# Antibody substitutions against a thiol-disulfide isomerase and thioredoxin from Gammaproteobacteria

Target sequence: MSDLTLYSTWGCHLCEQAEALVQRAGLADKLQVRDIVDDEALFARFRVHIPVLAASDAQGQEQLLYWPFDQSALVSWLAALDLTTTD

Starting antibody Fv, numbered sequentially along each chain: VH: EVQLVQSGAEVKKPGASVKVSCKASGYDDDIYTVHWVRQAPGQGLEWIGGVSVFRGEAIYRRKFQGRVTMTADTSTSTVYMELSSLRSEDTAVYYCARHEQLHHFYWGQGTLVTVSS VL: DVQVTQSPSSLSASVGDRVTITCRSSQSFSKWVLGFRLSWYLHKPGKAPQLLIYEASIRESGVPDRFSGSGSGTDFTLTISSLQPEDFATYYCMQKFKRSVTFGQGTKVEIK

In silico complex, binder last:
């Protein structure tokens, strides 16, 4: 699964904490990290919210998880997305 | 509540190397990305570079390229800066610092490196 | 390496004076992000730099309201509305680019 995205910026401690949670969930290889300073629209949308996780559900719709979140919240959010993909 | 704790003062001769450590201390002791900044006597603040644990990469100011190496040890939550081919003008207080989001650094206490014959 | 030019390099002032320090980035790339990554620091000998202003205009917690920041694009200003005895120090702007950081050369504010 290559559609898990972390909106972040380089050197952001909170963003690195979020990335560590994804690693603990065993999903590091599925994670794409995007630096919001590279895109004016992403920066405007997310600069006060980073870190933000994004994934597509079964219908291709973007689902967001905003900071703060802990391991339990991350696992629950991922599980809800998996429930929308069962066939 | 998080402190960045640096290794102690060093005295070196010209041509030697110095390795300064920076460790997160306190309840939240994670260390990921660290910047290094120095101030020589009578001079302004000067950024040396930064190292990112998760990216496995470092970026150095051009002035220091080829003389500086920054590494990290995730098992001890410690980052290192090594400066080689030391000159007298490298005498300075060296600081590590980290970013929260877009804004300010949390600073280490500083490490005095003195280069003299 | 990009430069951040700070002006003046020094100034003399009296307690109660209004002081203005300017900072200009030589880098114009992604001007829309520069202000959000522009900070002002106070530095006194023997102490770590102290953050005053971040995101060009937001005061750090505990910083007196006589300190203000403004500006956009590549041009930024720190203002001290009424200088106090504890404000005699060297001031730096700090500009973060994508991965790199640049300090202005500093402005030493001295008692007249």
């Amino acid at each position: 699964m290559s559609d898990l995205t972390l909106y972040s910026t380089w050197g952001c401690h909170l963003c690195e904490q979020a990335e560590a949670l994804v690693q603990r969930a065993g999903l590091a290889d599925k994670l794409q990290v995007r630096d919001i300073v590279d895109d004016e629209a992403l920066f405007a949308r997310f600069r006060v919210h980073i870190p933000v996780l994004a994934a597509s559900d079964a219908q291709g719709q973007e689902q967001l998880l905003y900071w703060p979140f802990d391991q339990s919240a991350l696992v629950s959010w991922l599980a809800a997305l998996d429930l929308t993909t069962t066939d | 509540e998080v402190q960045l704790v640096q290794s102690g003062a060093e005295v070196k001769k010209p041509g030697a190397s110095v390795k300064v450590s920076c460790k997160a201390s306190g309840y939240d002791d994670d260390i990921y990305t660290v910047h290094w900044v120095r101030q020589a006597p009578g001079q302004g603040l000067e950024w040396i570079g930064g190292v990112s644990v998760f990216r496995g990469e470092a970026i150095y100011r051009r002035k220091f390229q080829g003389r500086v190496t920054m590494t990290a040890d995730t098992s001890t939550s410690t980052v290192y800066m090594e400066l080689s081919s030391l000159r007298s003008e490298d005498t300075a207080v060296y600081y590590c610092a980290r970013h929260e989001q877009l804004h300010h650094f949390y600073w280490g206490q500083g490490t005095l490196v003195t280069v003299s014959s | 390496d990009v430069q951040v030019t700070q002006s003046p390099s020094s100034l003399s002032a009296s307690v109660g004076d209004r002081v203005t320090i300017t900072c200009r980035s030589s880098q114009s790339f992604s001007k829309w992000v520069l202000g959000f990554r522009l900070s002002w620091y106070l530095h006194k000998p023997g102490k770590a730099p102290q953050l005053l202003i971040y995101e060009a205009s937001i005061r750090e917690s505990g910083v007196p309201d006589r300190f203000s920041g403004s500006g956009s694009g590549t041009d930024f200003t720190l203002t001290i509305s009424s200088l106090q005895p504890e404000d005699f120090a060297t001031y730096y702007c700090m500009q973060k680019f994508k991965r790199s950081v640049t300090f202005g050369q500093g402005t030493k504010v001295e008692i007249k």

All structures and binding effects described here are predicted by computation, and none is measured.

## Light V to R at position 33 and F to M at position 36

What happens when arginine and methionine enter the first light loop?

The modelled interface improves, and this variant becomes the parent. Light V33 rests against target V37 and F43, whereas the arginine lies along target V48 and I50 and hydrogen-bonds to the backbone of R47 and I50. Light position 36 gives up its contacts with target F43 and R47. The backbone bonds may explain the gain, but neither substitution is tested alone.

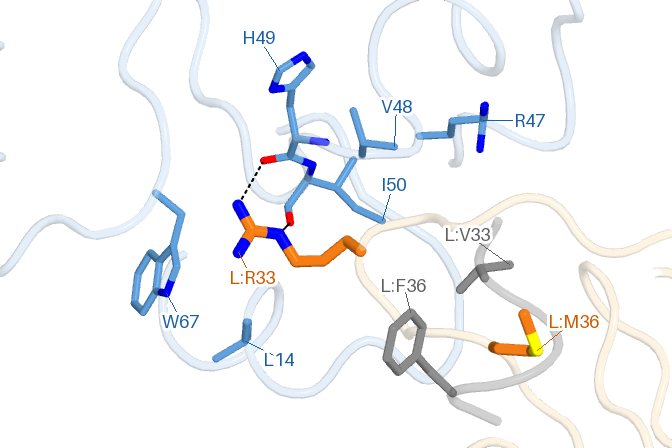
Light V to R at position 33 and F to M at position 36 near target R47, V48 and I50, with old side chains gray, new ones orange and the target blue. These views use one predicted model apiece and draw its polar contacts as dashes; some don't hold up in repeat predictions, and the text doesn't count them.

## Light W to E at position 32 and R to I at position 33

Does this loop suit an acid beside a branched hydrophobic residue?

The pair is predicted to be very harmful. Light W32 touches target T9, F43 and R47, while the glutamate sits near target E40, which probably repels it. The isoleucine loses the arginine's backbone bonds and only grazes target V37.

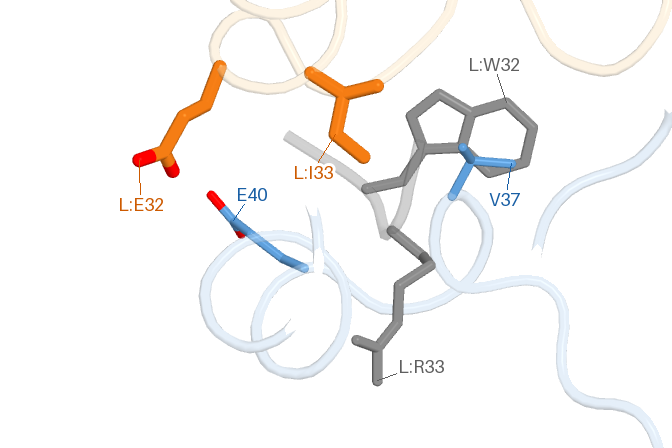
Light W to E at position 32 and R to I at position 33, with target V37 and E40.

## Heavy T to R at position 33 and F to I at position 54

How do an added positive charge and one fewer ring fare?

The modelled interface deteriorates sharply. Heavy R33 keeps the threonine's contact with target W10 and adds a salt bridge to E16, but heavy S52 loses W10. The isoleucine, like the phenylalanine, meets target E16, E19 and A20. Crowding near W10 or a poorer fit against the helix could be responsible.

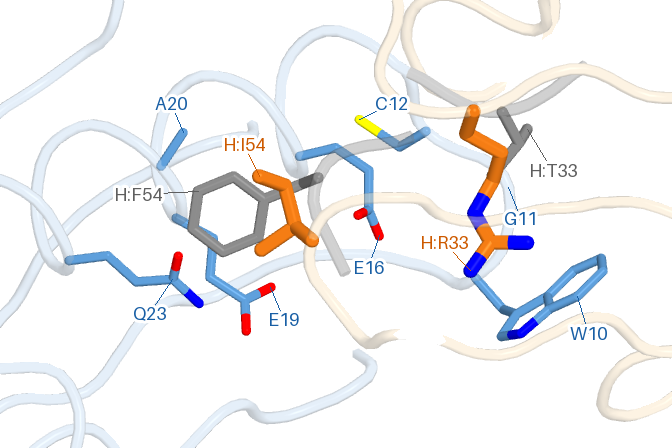
Heavy T to R at position 33 and F to I at position 54, with target W10, E16, E19 and A20.

## Heavy I to D at position 31 and E to N at position 57

What comes of two short polar side chains here?

They are predicted to be very harmful, and no reliable complex emerges. In the parent, heavy I31 lies against target H13, E16 and Q17, and the heavy E57 backbone bonds to target W10. An aspartate beside target E16 plausibly trades packing for repulsion.

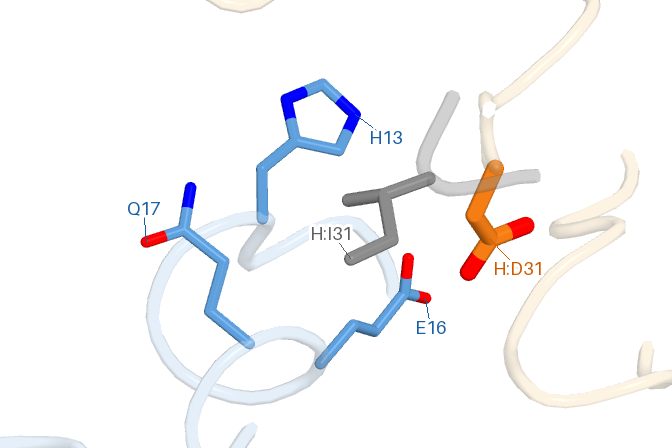
Heavy I to D at position 31, overlaid on the parent complex near target H13, E16 and Q17.

## Heavy H to R at position 99 and light W to E at position 32

Can charged residues replace these two rings?

The modelled interface deteriorates. Heavy R99 retains a backbone bond to target H13 and adds a bond to the W10 backbone. Light E32 holds none of the tryptophan's contacts with target T9, F43 and R47, a loss that may outweigh the added bond.

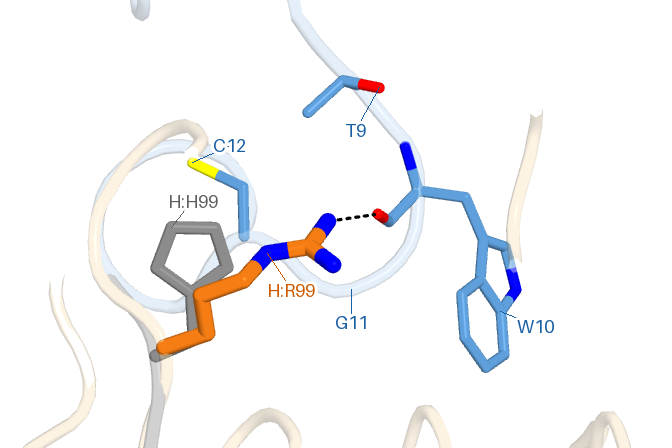
Heavy H to R at position 99, with target T9, W10, G11 and C12.

## Heavy E to N at position 57 and light L to F at position 38

What if the asparagine comes with a light-chain phenylalanine?

This combination is predicted to be helpful, and both substitutions carry forward. Heavy N57 keeps the backbone bond to target W10 and adds a further hydrogen bond to it. Light position 38 has no lasting target contact before or after, so any contribution is presumably indirect.

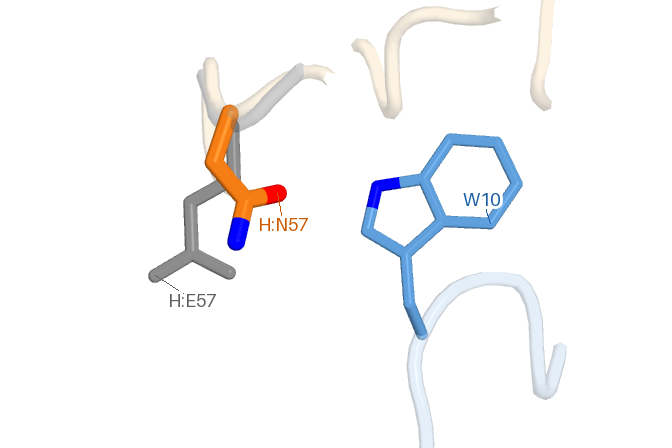
Heavy E to N at position 57 beside target W10.

## Heavy I to W at position 59 and E to Q at position 100

How does the design take a large ring and a neutralized acid?

The predicted harm is large, with no dependable binding arrangement. In the parent, heavy I59 touches target W10 and the heavy E100 backbone bonds to target H13. Tryptophan might crowd W10, though the cause remains unresolved.

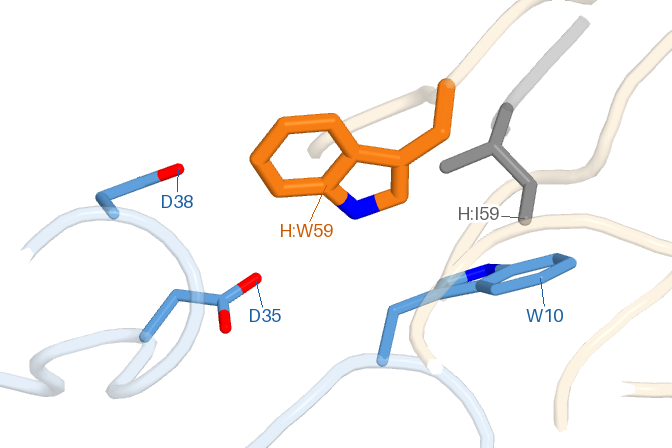
Heavy I to W at position 59, with target W10, D35 and D38.

## Heavy T to S at position 33 and F to L at position 54

Does trimming two side chains matter?

Yes, the modelled interface deteriorates greatly. Lacking threonine's methyl group, serine only brushes target W10. Leucine keeps target E16 but loses the ring's contacts with E19 and A20. Both substitutions appear to thin the packing.

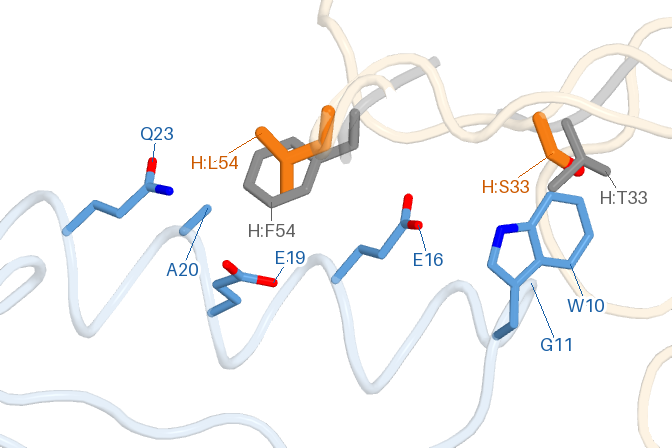
Heavy T to S at position 33 and F to L at position 54, with target W10, E16, E19 and A20.

## Heavy F to L at position 54 and light W to E at position 32

What follows when each chain gives up an aromatic residue?

The change is predicted to be very harmful. Light W32 only skims target R47 and V48 in this parent, and the glutamate gains a salt bridge to R47. Heavy L54, however, again loses target E19 and A20, and other light-chain contacts shift. The salt bridge apparently cannot compensate.

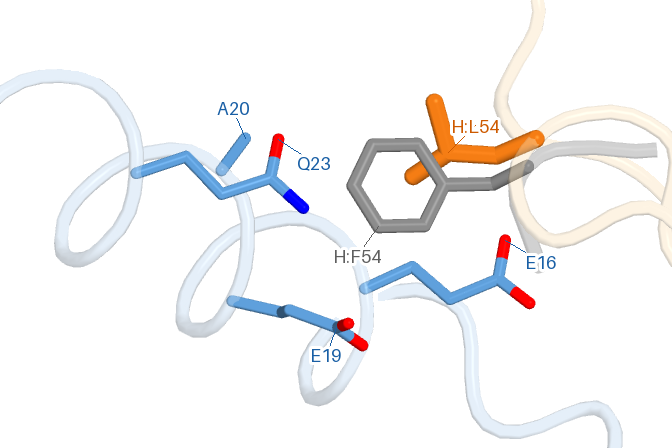
Heavy F to L at position 54, with target E16, E19, A20 and Q23.

## Heavy T to W at position 33 and E to N at position 100

What do a bulky ring and a shorter amide bring?

They bring a steep deterioration of the modelled interface. Heavy W33 still touches target W10 and adds a bond to E16, but heavy S52 and N57 lose contacts with W10, suggesting that bulk displaces its neighbours. Heavy N100 also lacks the backbone bond to target H13.

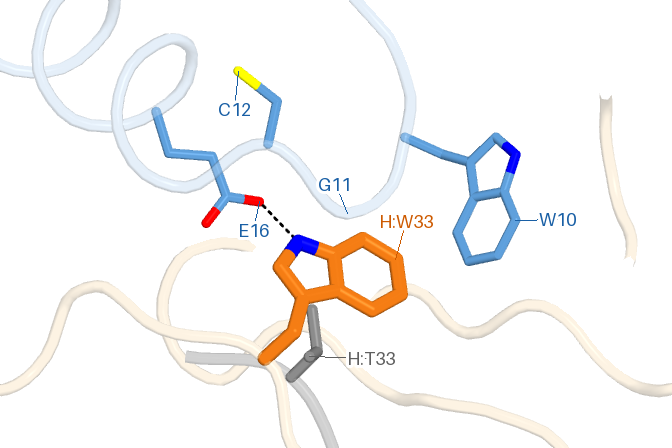
Heavy T to W at position 33, with target W10, G11 and E16.

## Heavy E to Y at position 100 and light W to Q at position 32

Can the heavy chain gain a ring while the light chain loses one?

The exchange is predicted to be very harmful, leaving no trustworthy complex. The parent's heavy E100 bonds through its backbone to target H13, and light W32 grazes target R47 and V48. These contacts alone do not explain so large a loss.

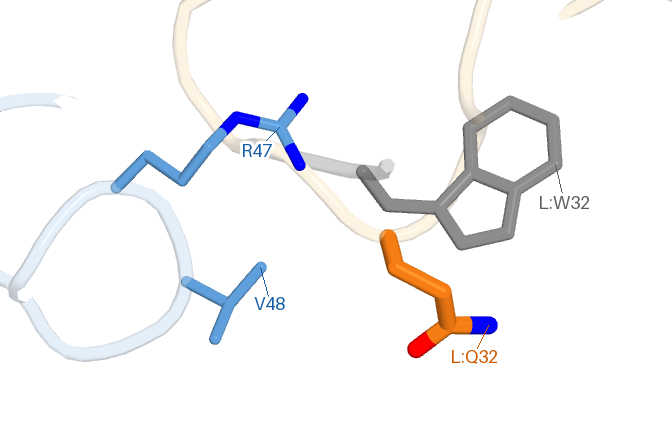
Light W to Q at position 32, overlaid on the parent complex near target R47 and V48.

## Heavy S to L at position 52 and light F to L at position 29

How does leucine fare at both sites?

The modelled interface deteriorates severely, and the antibody sits differently. Heavy S52 touches target W10 and hydrogen-bonds to E16. Leucine, with no hydroxyl, meets W10 and G11 but loses that bond. Light position 29 has no steady target contact either way, making the heavy substitution the likelier cause.

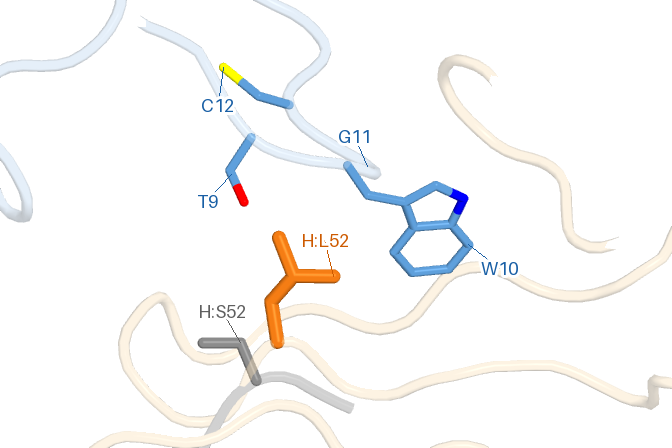
Heavy S to L at position 52, with the parent overlaid on the new complex near target W10 and G11.

## Heavy F to L at position 54 and light K to S at position 31

What if heavy L54 is paired with a light-chain serine?

This is predicted to be very harmful, and the antibody cannot be placed with confidence. The parent's light K31 bonds through its backbone to target R47, while heavy F54 covers target E16, E19 and A20. Every variant lacking that ring fares much worse, which suggests it matters, although it is never changed alone.

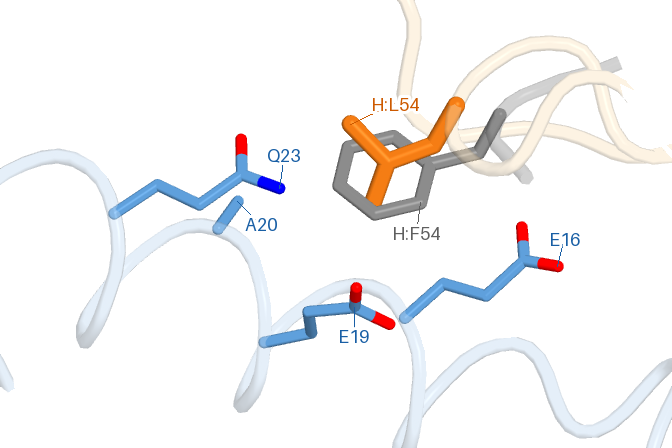
Heavy F to L at position 54 beside target E16, E19, A20 and Q23.

## Light F to H at position 29 and R to H at position 99

What do two histidines do in the light chain?

The modelled interface deteriorates greatly. Light R99 forms salt bridges with target D35 and D38. Histidine, usually neutral, replaces them with hydrogen bonds to target T9 and D35, so this acidic patch seems to prefer a full positive charge. Light position 29 still makes no stable contact.

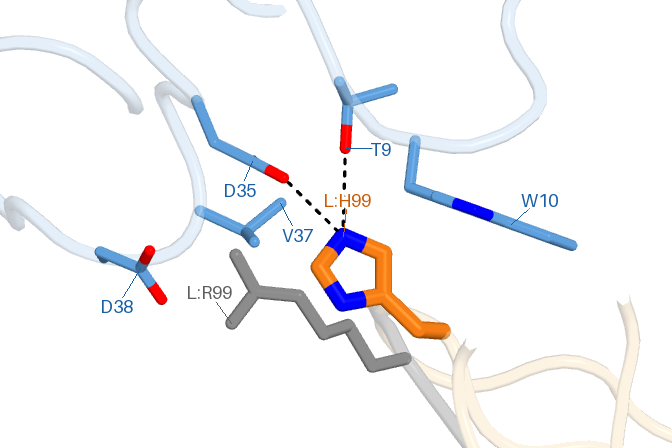
Light R to H at position 99, with target T9, D35 and D38.

## Heavy N to E at position 57 and light F to L at position 29

What happens when glutamate returns alongside a light-chain leucine?

The pair is predicted to be helpful, and both are kept. Heavy E57 retains the backbone bond to target W10 and trades asparagine's extra bond for packing. Light L29 has no steady contact, but nearby light S30 gains target F43 and R47, and light W32 gains target I36, while some other contacts lapse. The loop may be settling into a better fit.

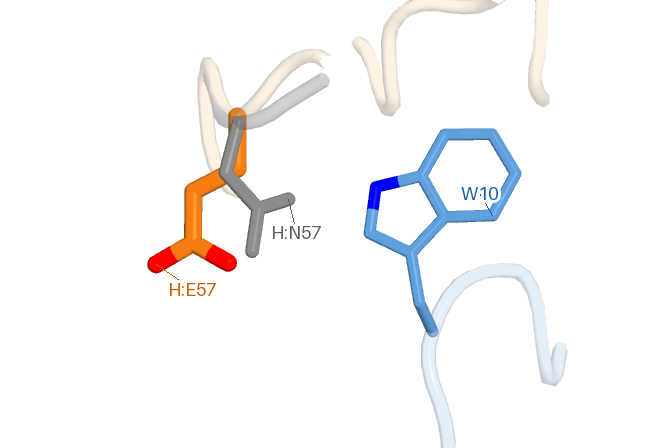
Heavy N to E at position 57 beside target W10.

## The best design and what this target wants

The last round gives the best design, predicted to be far better than the start. It carries light L29, R33, M36 and F38 with the starting heavy chain.

Final sequence: VH: EVQLVQSGAEVKKPGASVKVSCKASGYDDDIYTVHWVRQAPGQGLEWIGGVSVFRGEAIYRRKFQGRVTMTADTSTSTVYMELSSLRSEDTAVYYCARHEQLHHFYWGQGTLVTVSS VL: DVQVTQSPSSLSASVGDRVTITCRSSQSLSKWRLGMRFSWYLHKPGKAPQLLIYEASIRESGVPDRFSGSGSGTDFTLTISSLQPEDFATYYCMQKFKRSVTFGQGTKVEIK

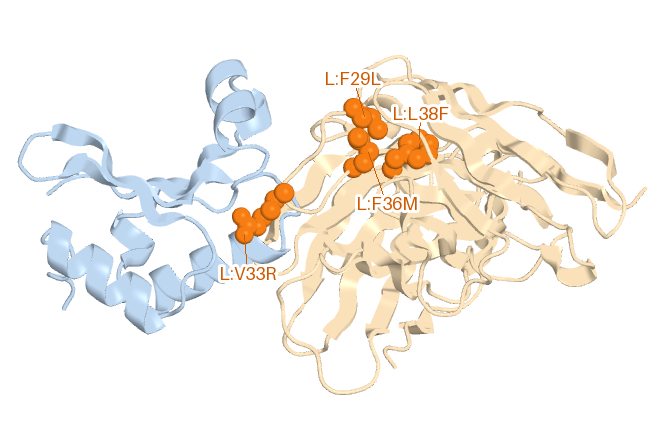
The final complex, with the target pale blue, the antibody pale orange and side chains that differ from the start as orange spheres.

Because substitutions come in pairs, preferences at single positions are inferences. Around target W10, the predictions favor compact heavy T33 and S52, supported by heavy H35, E57 and I59. Along the target helix bearing E16 and E19, they favor hydrophobic heavy I31, aromatic F54 and positively charged R55.

In the light chain, they favor aromatic W32 against target I36, V37 and F43, R33 bonding to the target backbone around R47, and positive R99 facing target D35 and D38.

They disfavor enlarging or trimming heavy T33, adding bulk at heavy 52 or 59, replacing heavy F54 or E100, and placing acids at heavy 31 or light 32. A new salt bridge or hydrogen bond is not enough by itself, since several variants gain one while losing established packing and are predicted to be worse.